Side-chain swaps in a minibinder against a universal stress family protein

The surface covered by the binder combined a β-strand of the target with neighbouring helices and loops, and offered exposed backbone, hydrophobic side chains and several arginines. The target was a universal stress family protein from Desulfovibrionaceae, and the binder had 74 residues. All structures and outcomes described here were computed, with no measurement of affinity behind them.

Target sequence: MTLSLAEPGTPGKRLTGRLCEFFIIGPWFALTTAAESKFMERILVGIDASHPFWEALDRALCLGPRIQARVSVLVVFPPNEGQGGEAGQAILRRVESEIAAAATTGATVELFVTEGRFDQAMVSAAGQLKTTLLVAAATGRDEQGGERETENLGRILAGVDCRVELVSPKRRLEPKKDGL

Starting binder: MKRTFYRELDEEEIINLFRILLGTDEDEEMDLEIVEKISDDEMTMVLRSESGNFRLNVKYDEEFDRFEIEVEEL

Predicted complex (target, then binder):
Amino acid sequence: MTLSLAEPGTPGKRLTGRLCEFFIIGPWFALTTAAESKFMERILVGIDASHPFWEALDRALCLGPRIQARVSVLVVFPPNEGQGGEAGQAILRRVESEIAAAATTGATVELFVTEGRFDQAMVSAAGQLKTTLLVAAATGRDEQGGERETENLGRILAGVDCRVELVSPKRRLEPKKDGL
Amino acid sequence: MKRTFYRELDEEEIINLFRILLGTDEDEEMDLEIVEKISDDEMTMVLRSESGNFRLNVKYDEEFDRFEIEVEEL
Repeated sequence: MTLSLAEPGTPGKRLTGRLCEFFIIGPWFALTTAAESKFMERILVGIDASHPFWEALDRALCLGPRIQARVSVLVVFPPNEGQGGEAGQAILRRVESEIAAAATTGATVELFVTEGRFDQAMVSAAGQLKTTLLVAAATGRDEQGGERETENLGRILAGVDCRVELVSPKRRLEPKKDGL
Repeated sequence: MKRTFYRELDEEEIINLFRILLGTDEDEEMDLEIVEKISDDEMTMVLRSESGNFRLNVKYDEEFDRFEIEVEEL
């Protein structure tokens, strides 16, 4: 593990594949432990690349600086689709753009990318990152995704020990009913 | 068990959350009643169902613009 010793601020990260990666400011600055008494919360928010819910990301990024939290953004791609297609790259560009905008307001953000089932990836990440607050969509976003999202949320809620903030979805205007 | 809601407290969303937590279907009757209201920002509710009864201690956190719900099984 290589640590950056002289650069406080946004953690260095490079994210590919199925591994979570982040850099820790090293313990040998433990003499500045006044920062330890100001323990940061650790927020986890997920983006299901097959059905992204952007309001949860926006909330997590807004909340992070307000509670002195590190925000971990986990983008989960379905198996065998990966992040290399045009749609996948568009999602990553949007996530990176929102992270960059949040950084101007003092957010400390890490981006992770993995493949797999959304619910399993979120539970695993919450444990590995020692998440203290998970930000997720409340169910009922729309009829076409509701049952799957209900099952995902149920498994996430059963699998994590941390607090969860549920973001109420804004109702979308109903699409035109011409059968398209 | 603690859950929070960003911005709005919606009875239907609370009931749906409990259907998820209890593993019940949409046909199970659930009743949500405010049993004590200290203010618009702080109240106690009871959710009653065949799968269990729960007390919900609800407090709006103005600083973070969210409702905190603390759940106790009865």

Initially, the binder's first strand paired with the backbone of target Leu166. Its first helix reached target Thr139, Thr150, Leu153 and Ser168, while binder Phe64 lay against target Ile67. Each round altered the best design so far and was compared with it.

1. Swapping glutamate 13 to isoleucine and aspartate 65 to alanine was predicted to weaken binding. Binder Glu13 had hydrogen-bonded to target Ser168, whereas Asp65 only grazed target Arg59. The variant could not be placed reliably on the target. Isoleucine has no polar group to offer a serine, which may explain the loss. The starting design was kept.

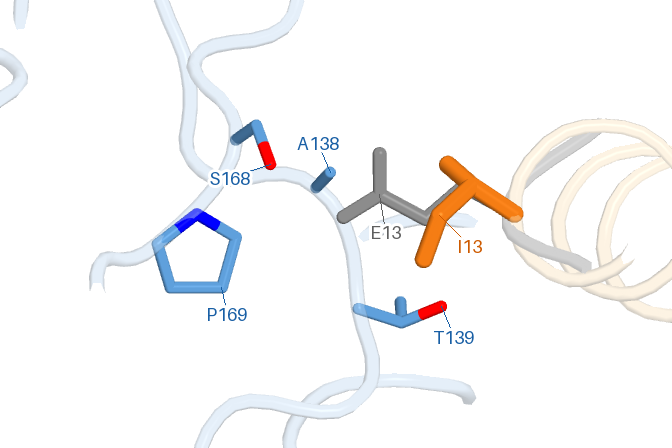
Glutamate 13 to isoleucine, overlaid on the earlier pose near target Thr139 and Ser168, with the old side chain gray, the new one orange and target residues blue. Here and below, any dashes link polar atoms that lie close in one sampled model; the text follows the consensus of the predictions, so the two can differ.

2. The calculation disfavored leucine 17 to methionine with phenylalanine 64 to lysine. Binder Leu17 had rested against target Leu166, and Phe64 against target Ile67. No dependable pose emerged, and neither swap was retained. Lysine probably suited a hydrophobic patch bordered by arginines poorly, although the more flexible methionine may also have contributed.

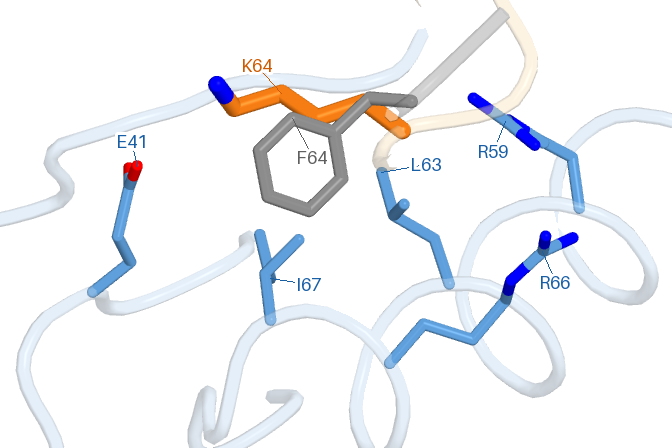
Phenylalanine 64 to lysine, with target Arg59, Leu63, Arg66 and Ile67.

3. With lysine 2 to arginine, arginine 3 to histidine and phenylalanine 5 to tyrosine, the design was expected to be a stronger binder, and all three were carried forward. The pose shifted. Where the lysine had made only slight contact, binder Arg2 hydrogen-bonded to the backbone of target Leu157, Val160 and Cys162. Binder His3 paired with the backbone of target Val164. Tyr5 paired with target Val164 and Leu166, and its ring moved from Leu166 to lie along target Arg163 and Glu165. Binder Arg7 also joined the pairing at Leu166. A more extensive sheet between the proteins plausibly explained the gain, though no single swap could be credited.

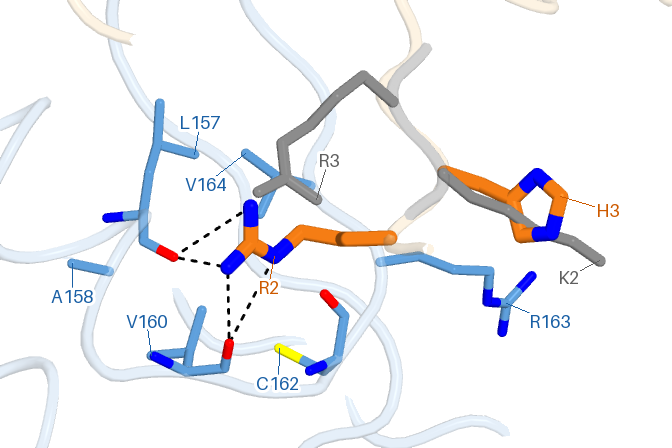
Lysine 2 to arginine and arginine 3 to histidine, with target Leu157, Val160, Cys162 and Val164.

4. Arginine 7 to proline, together with glutamate 26 to tryptophan, was predicted to weaken binding greatly. Binder Arg7 had formed a backbone hydrogen bond with target Leu166, while Glu26 merely brushed target Arg141. The variant had no trustworthy pose and was dropped. Proline lacks an amide hydrogen and constrains the chain, so it may have disrupted the strand pairing.

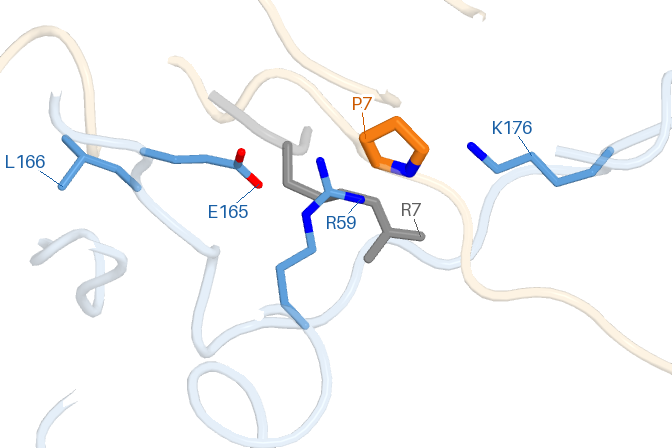
Arginine 7 to proline, overlaid on the earlier pose beside target Arg59, Glu165 and Leu166.

5. Phenylalanine 64 to aspartate and arginine 66 to tyrosine gave what was expected to be a much weaker binder, and were discarded. The swaps removed the ring that met target Ile67 and the positive charge that formed a salt bridge with target Glu165. Either loss could explain why the complex was no longer modelled with confidence.

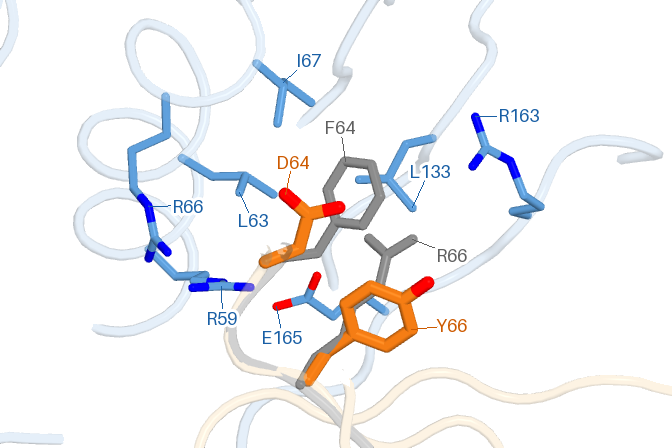
Phenylalanine 64 to aspartate and arginine 66 to tyrosine, overlaid on the earlier pose near target Ile67, Arg163 and Glu165.

6. The combination of glutamate 63 to aspartate, aspartate 65 to serine and arginine 66 to glutamine was strongly disfavored by the calculation. Binder Glu63 and Asp65 had bonded to target Arg66 and Arg59, respectively, through backbone atoms, which a swap need not disturb. Glutamine, however, could not preserve the salt bridge to target Glu165, making it the likeliest cause. The pose became uncertain, and the round 3 design stood.

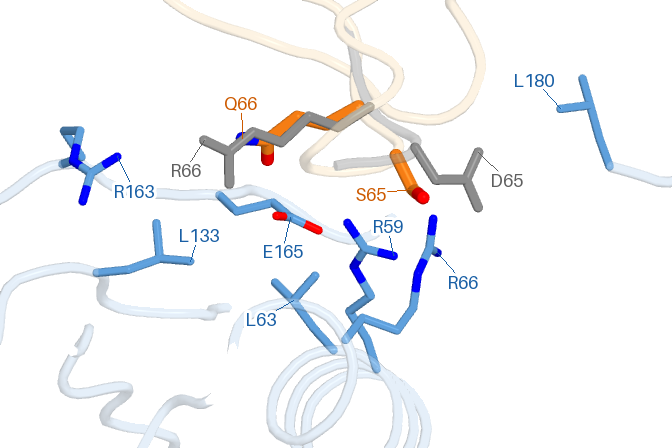
Arginine 66 to glutamine and aspartate 65 to serine, overlaid on the earlier pose near target Arg59, Arg163 and Glu165.

7. Methionine 1 to serine and phenylalanine 64 to leucine were predicted to strengthen binding, and both were adopted. Binder position 1 made no lasting contact in either form. Leu64 kept the backbone hydrogen bond to target Arg59 and the contact with Ile67, and also reached target Leu63, suggesting that a branched side chain fitted this patch better than a flat ring. Elsewhere, binder Tyr5 gained contact with target Leu133, and binder Leu21 with target Leu157.

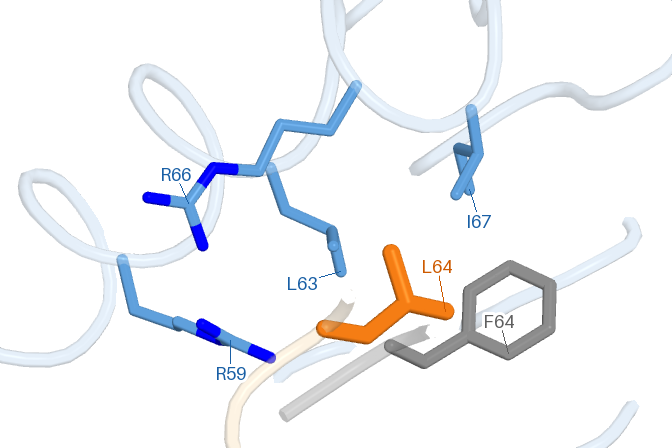
Phenylalanine 64 to leucine, with target Arg59, Leu63, Arg66 and Ile67.

8. A much weaker binder was expected from glutamate 13 to serine with methionine 43 to tyrosine, so neither was kept. Binder Glu13 had lain against target Ala138 and hydrogen-bonded to Ser168. Serine, probably too short, scarcely reached that loop, and position 43 was peripheral throughout. As the pose moved, binder Tyr5 lost its contact with target Leu133 and its hydrogen bond to Arg163.

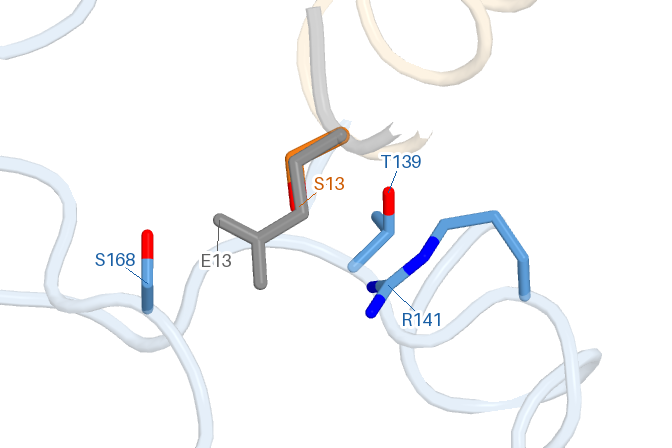
Glutamate 13 to serine near target Thr139, Arg141 and Ser168, with the old binder overlaid on the new pose.

9. Reverting tyrosine 5 to phenylalanine and leucine 64 to phenylalanine was strongly disfavored and was not pursued. Binder Tyr5 had hydrogen-bonded to target Arg163, presumably through the hydroxyl that phenylalanine lacks, and Leu64 had fitted against target Leu63 and Ile67. No reliable pose remained. Both phenylalanines had been accommodated in the starting design, so their effect probably depended on the other swaps made since.

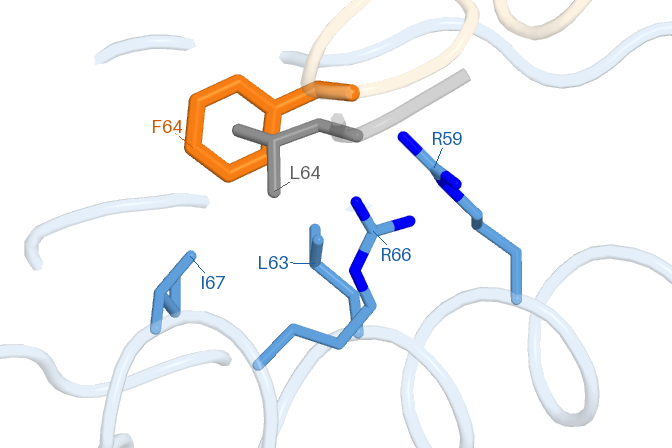
Leucine 64 to phenylalanine, with target Arg59, Leu63, Arg66 and Ile67.

10. The calculation favored aspartate 27 to glutamate with phenylalanine 67 to tyrosine, and this variant became the best design so far. Neither binder position, one in a loop and one in a strand, touched the target consistently before or after. Binder Arg2 gained contact with target Asp161 and binder Asn16 with target Thr139, while Leu21 drew away from target Leu157. The contacts offered no direct explanation.

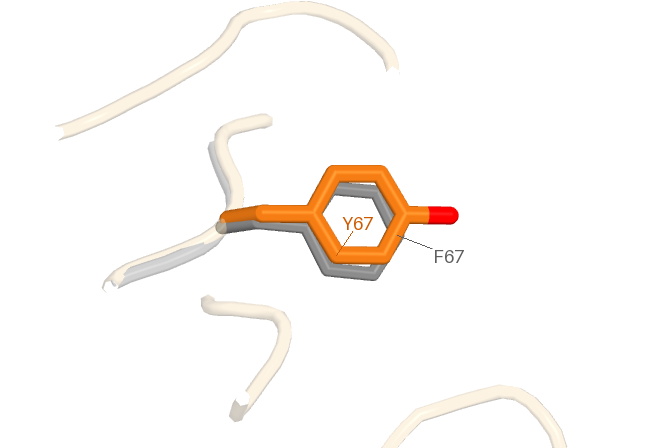
Phenylalanine 67 to tyrosine, with no target residue near enough to be drawn.

11. Tyrosine 5 to phenylalanine, now with leucine 21 to alanine, was predicted to weaken binding sharply and was set aside. The variant found no convincing placement. Since binder Leu21 had only skimmed target Leu157, the recurring loss of the tyrosine hydroxyl near target Arg163 seemed the likelier cause, although alanine could also have loosened the binder's helix packing.

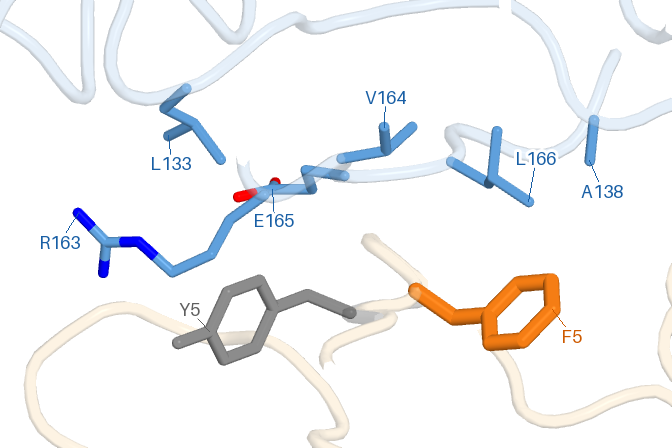
Tyrosine 5 to phenylalanine, overlaid on the earlier pose near target Leu133, Arg163 and Glu165.

12. After aspartate 10 to glutamate and glutamate 12 to glycine, the design was expected to be a far weaker binder, and both swaps were abandoned. Binder Asp10 had formed a salt bridge with target Arg141, and Glu12 had brushed the same loop. In the shifted pose, neither position held a contact. Charge alone was apparently insufficient at position 10, or the flexible glycine unsettled the adjoining helix.

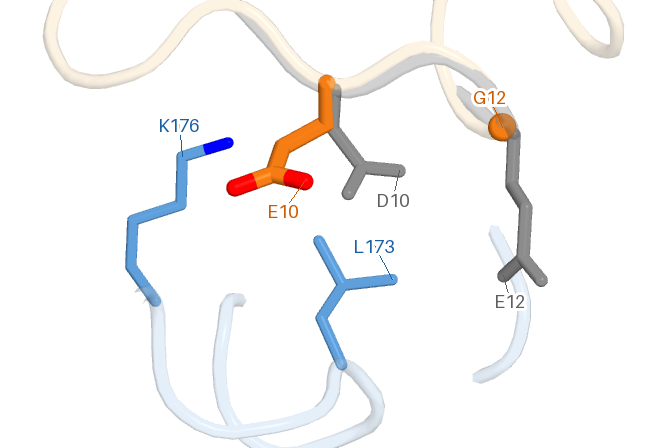
Aspartate 10 to glutamate and glutamate 12 to glycine near target Leu173 and Lys176, with the old binder overlaid on the new pose.

13. Threonine 4 to isoleucine and tyrosine 6 to lysine were favored by the calculation and carried forward. Both old side chains had leaned on target Leu166, whereas the new ones touched it only lightly. Binder Arg2 also lost its bonds to target Val160 and Cys162. The contacts therefore did not account for the gain, though isoleucine's preference for β-strands may have helped.

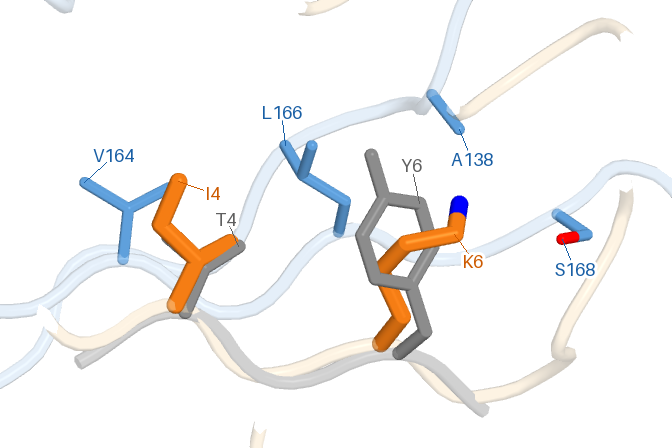
Tyrosine 6 to lysine and threonine 4 to isoleucine, with target Ala138, Val164, Leu166 and Ser168.

14. Arginine 7 to serine with aspartate 65 to serine left predicted binding essentially unchanged, so the best design so far remained. Binder Ser7 gave up the arginine's contacts with target Arg59 and Val167, but kept the backbone pairing with Leu166, bonded to the backbone of target Ser168 and avoided a like charge beside Arg59. These effects may have cancelled. Binder position 65 stayed marginal.

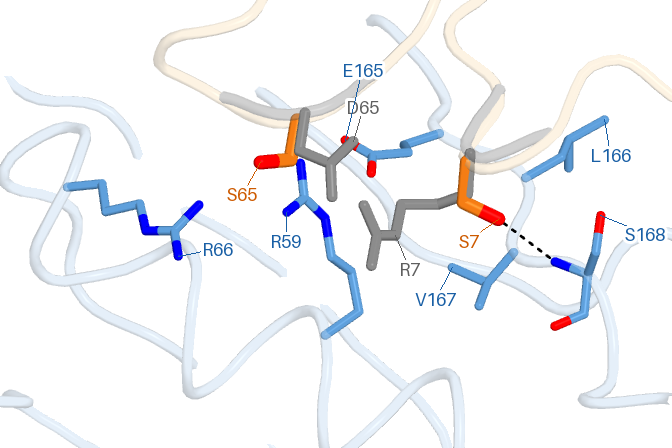
Arginine 7 to serine and aspartate 65 to serine, with target Arg59, Leu166, Val167 and Ser168.

15. Arginine 7 to phenylalanine and aspartate 10 to asparagine were predicted to weaken binding markedly, and were not retained. In an altered pose, binder Phe7 no longer paired with target Leu166, and the neutral Asn10 lost the salt bridge to target Arg141, as did the unchanged binder Glu8. Given that serine had been tolerated at position 7, lost pairing and lost acidic contacts were likelier causes than the absence of arginine itself.

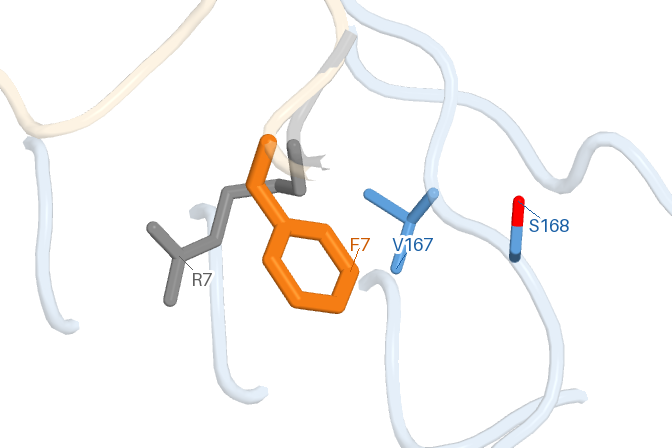
Arginine 7 to phenylalanine near target Val167 and Ser168, with the old binder overlaid on the new pose.

The best design overall came from round 13 and combined the swaps of rounds 3, 7, 10 and 13. Its interface was modelled with confidence, and it was expected to be a much stronger binder than the starting design.

Final binder: SRHIYKRELDEEEIINLFRILLGTDEEEEMDLEIVEKISDDEMTMVLRSESGNFRLNVKYDEELDRYEIEVEEL

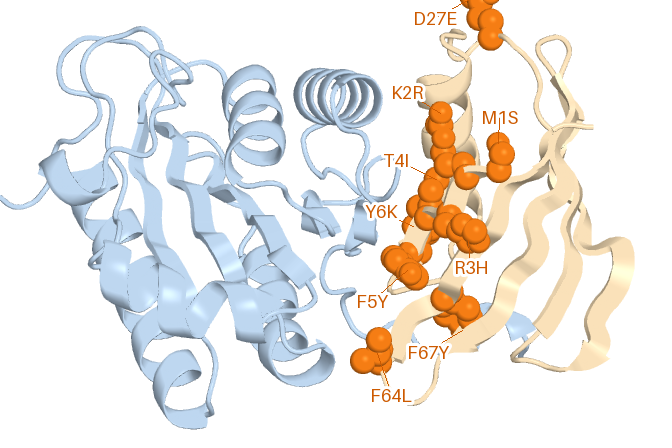
The whole final complex, with the target pale blue, the binder pale orange and side chains differing from the start as orange spheres.

Although no swap was tested alone, the predictions favored a binder that paired its first strand with target Val164 and Leu166. They favored tyrosine at binder position 5, against target Leu133, Arg163 and Glu165, and arginine or serine at position 7. Acidic Glu8, Asp10 and Glu13 suited target Arg141, with Glu13 also reaching Ser168, while binder Asn16 bonded to target Thr139 and Thr150. Hydrophobic contact came from binder Leu17 against target Leu166, Ile20 against target Leu153, and Leu64 against target Leu63 and Ile67. Binder Arg66 supplied a positive partner for target Glu165. The calculation disfavored variants that put proline or phenylalanine at position 7, a charge at 64 or a neutral residue at 66, and those that replaced Tyr5, Asp10 or Glu13.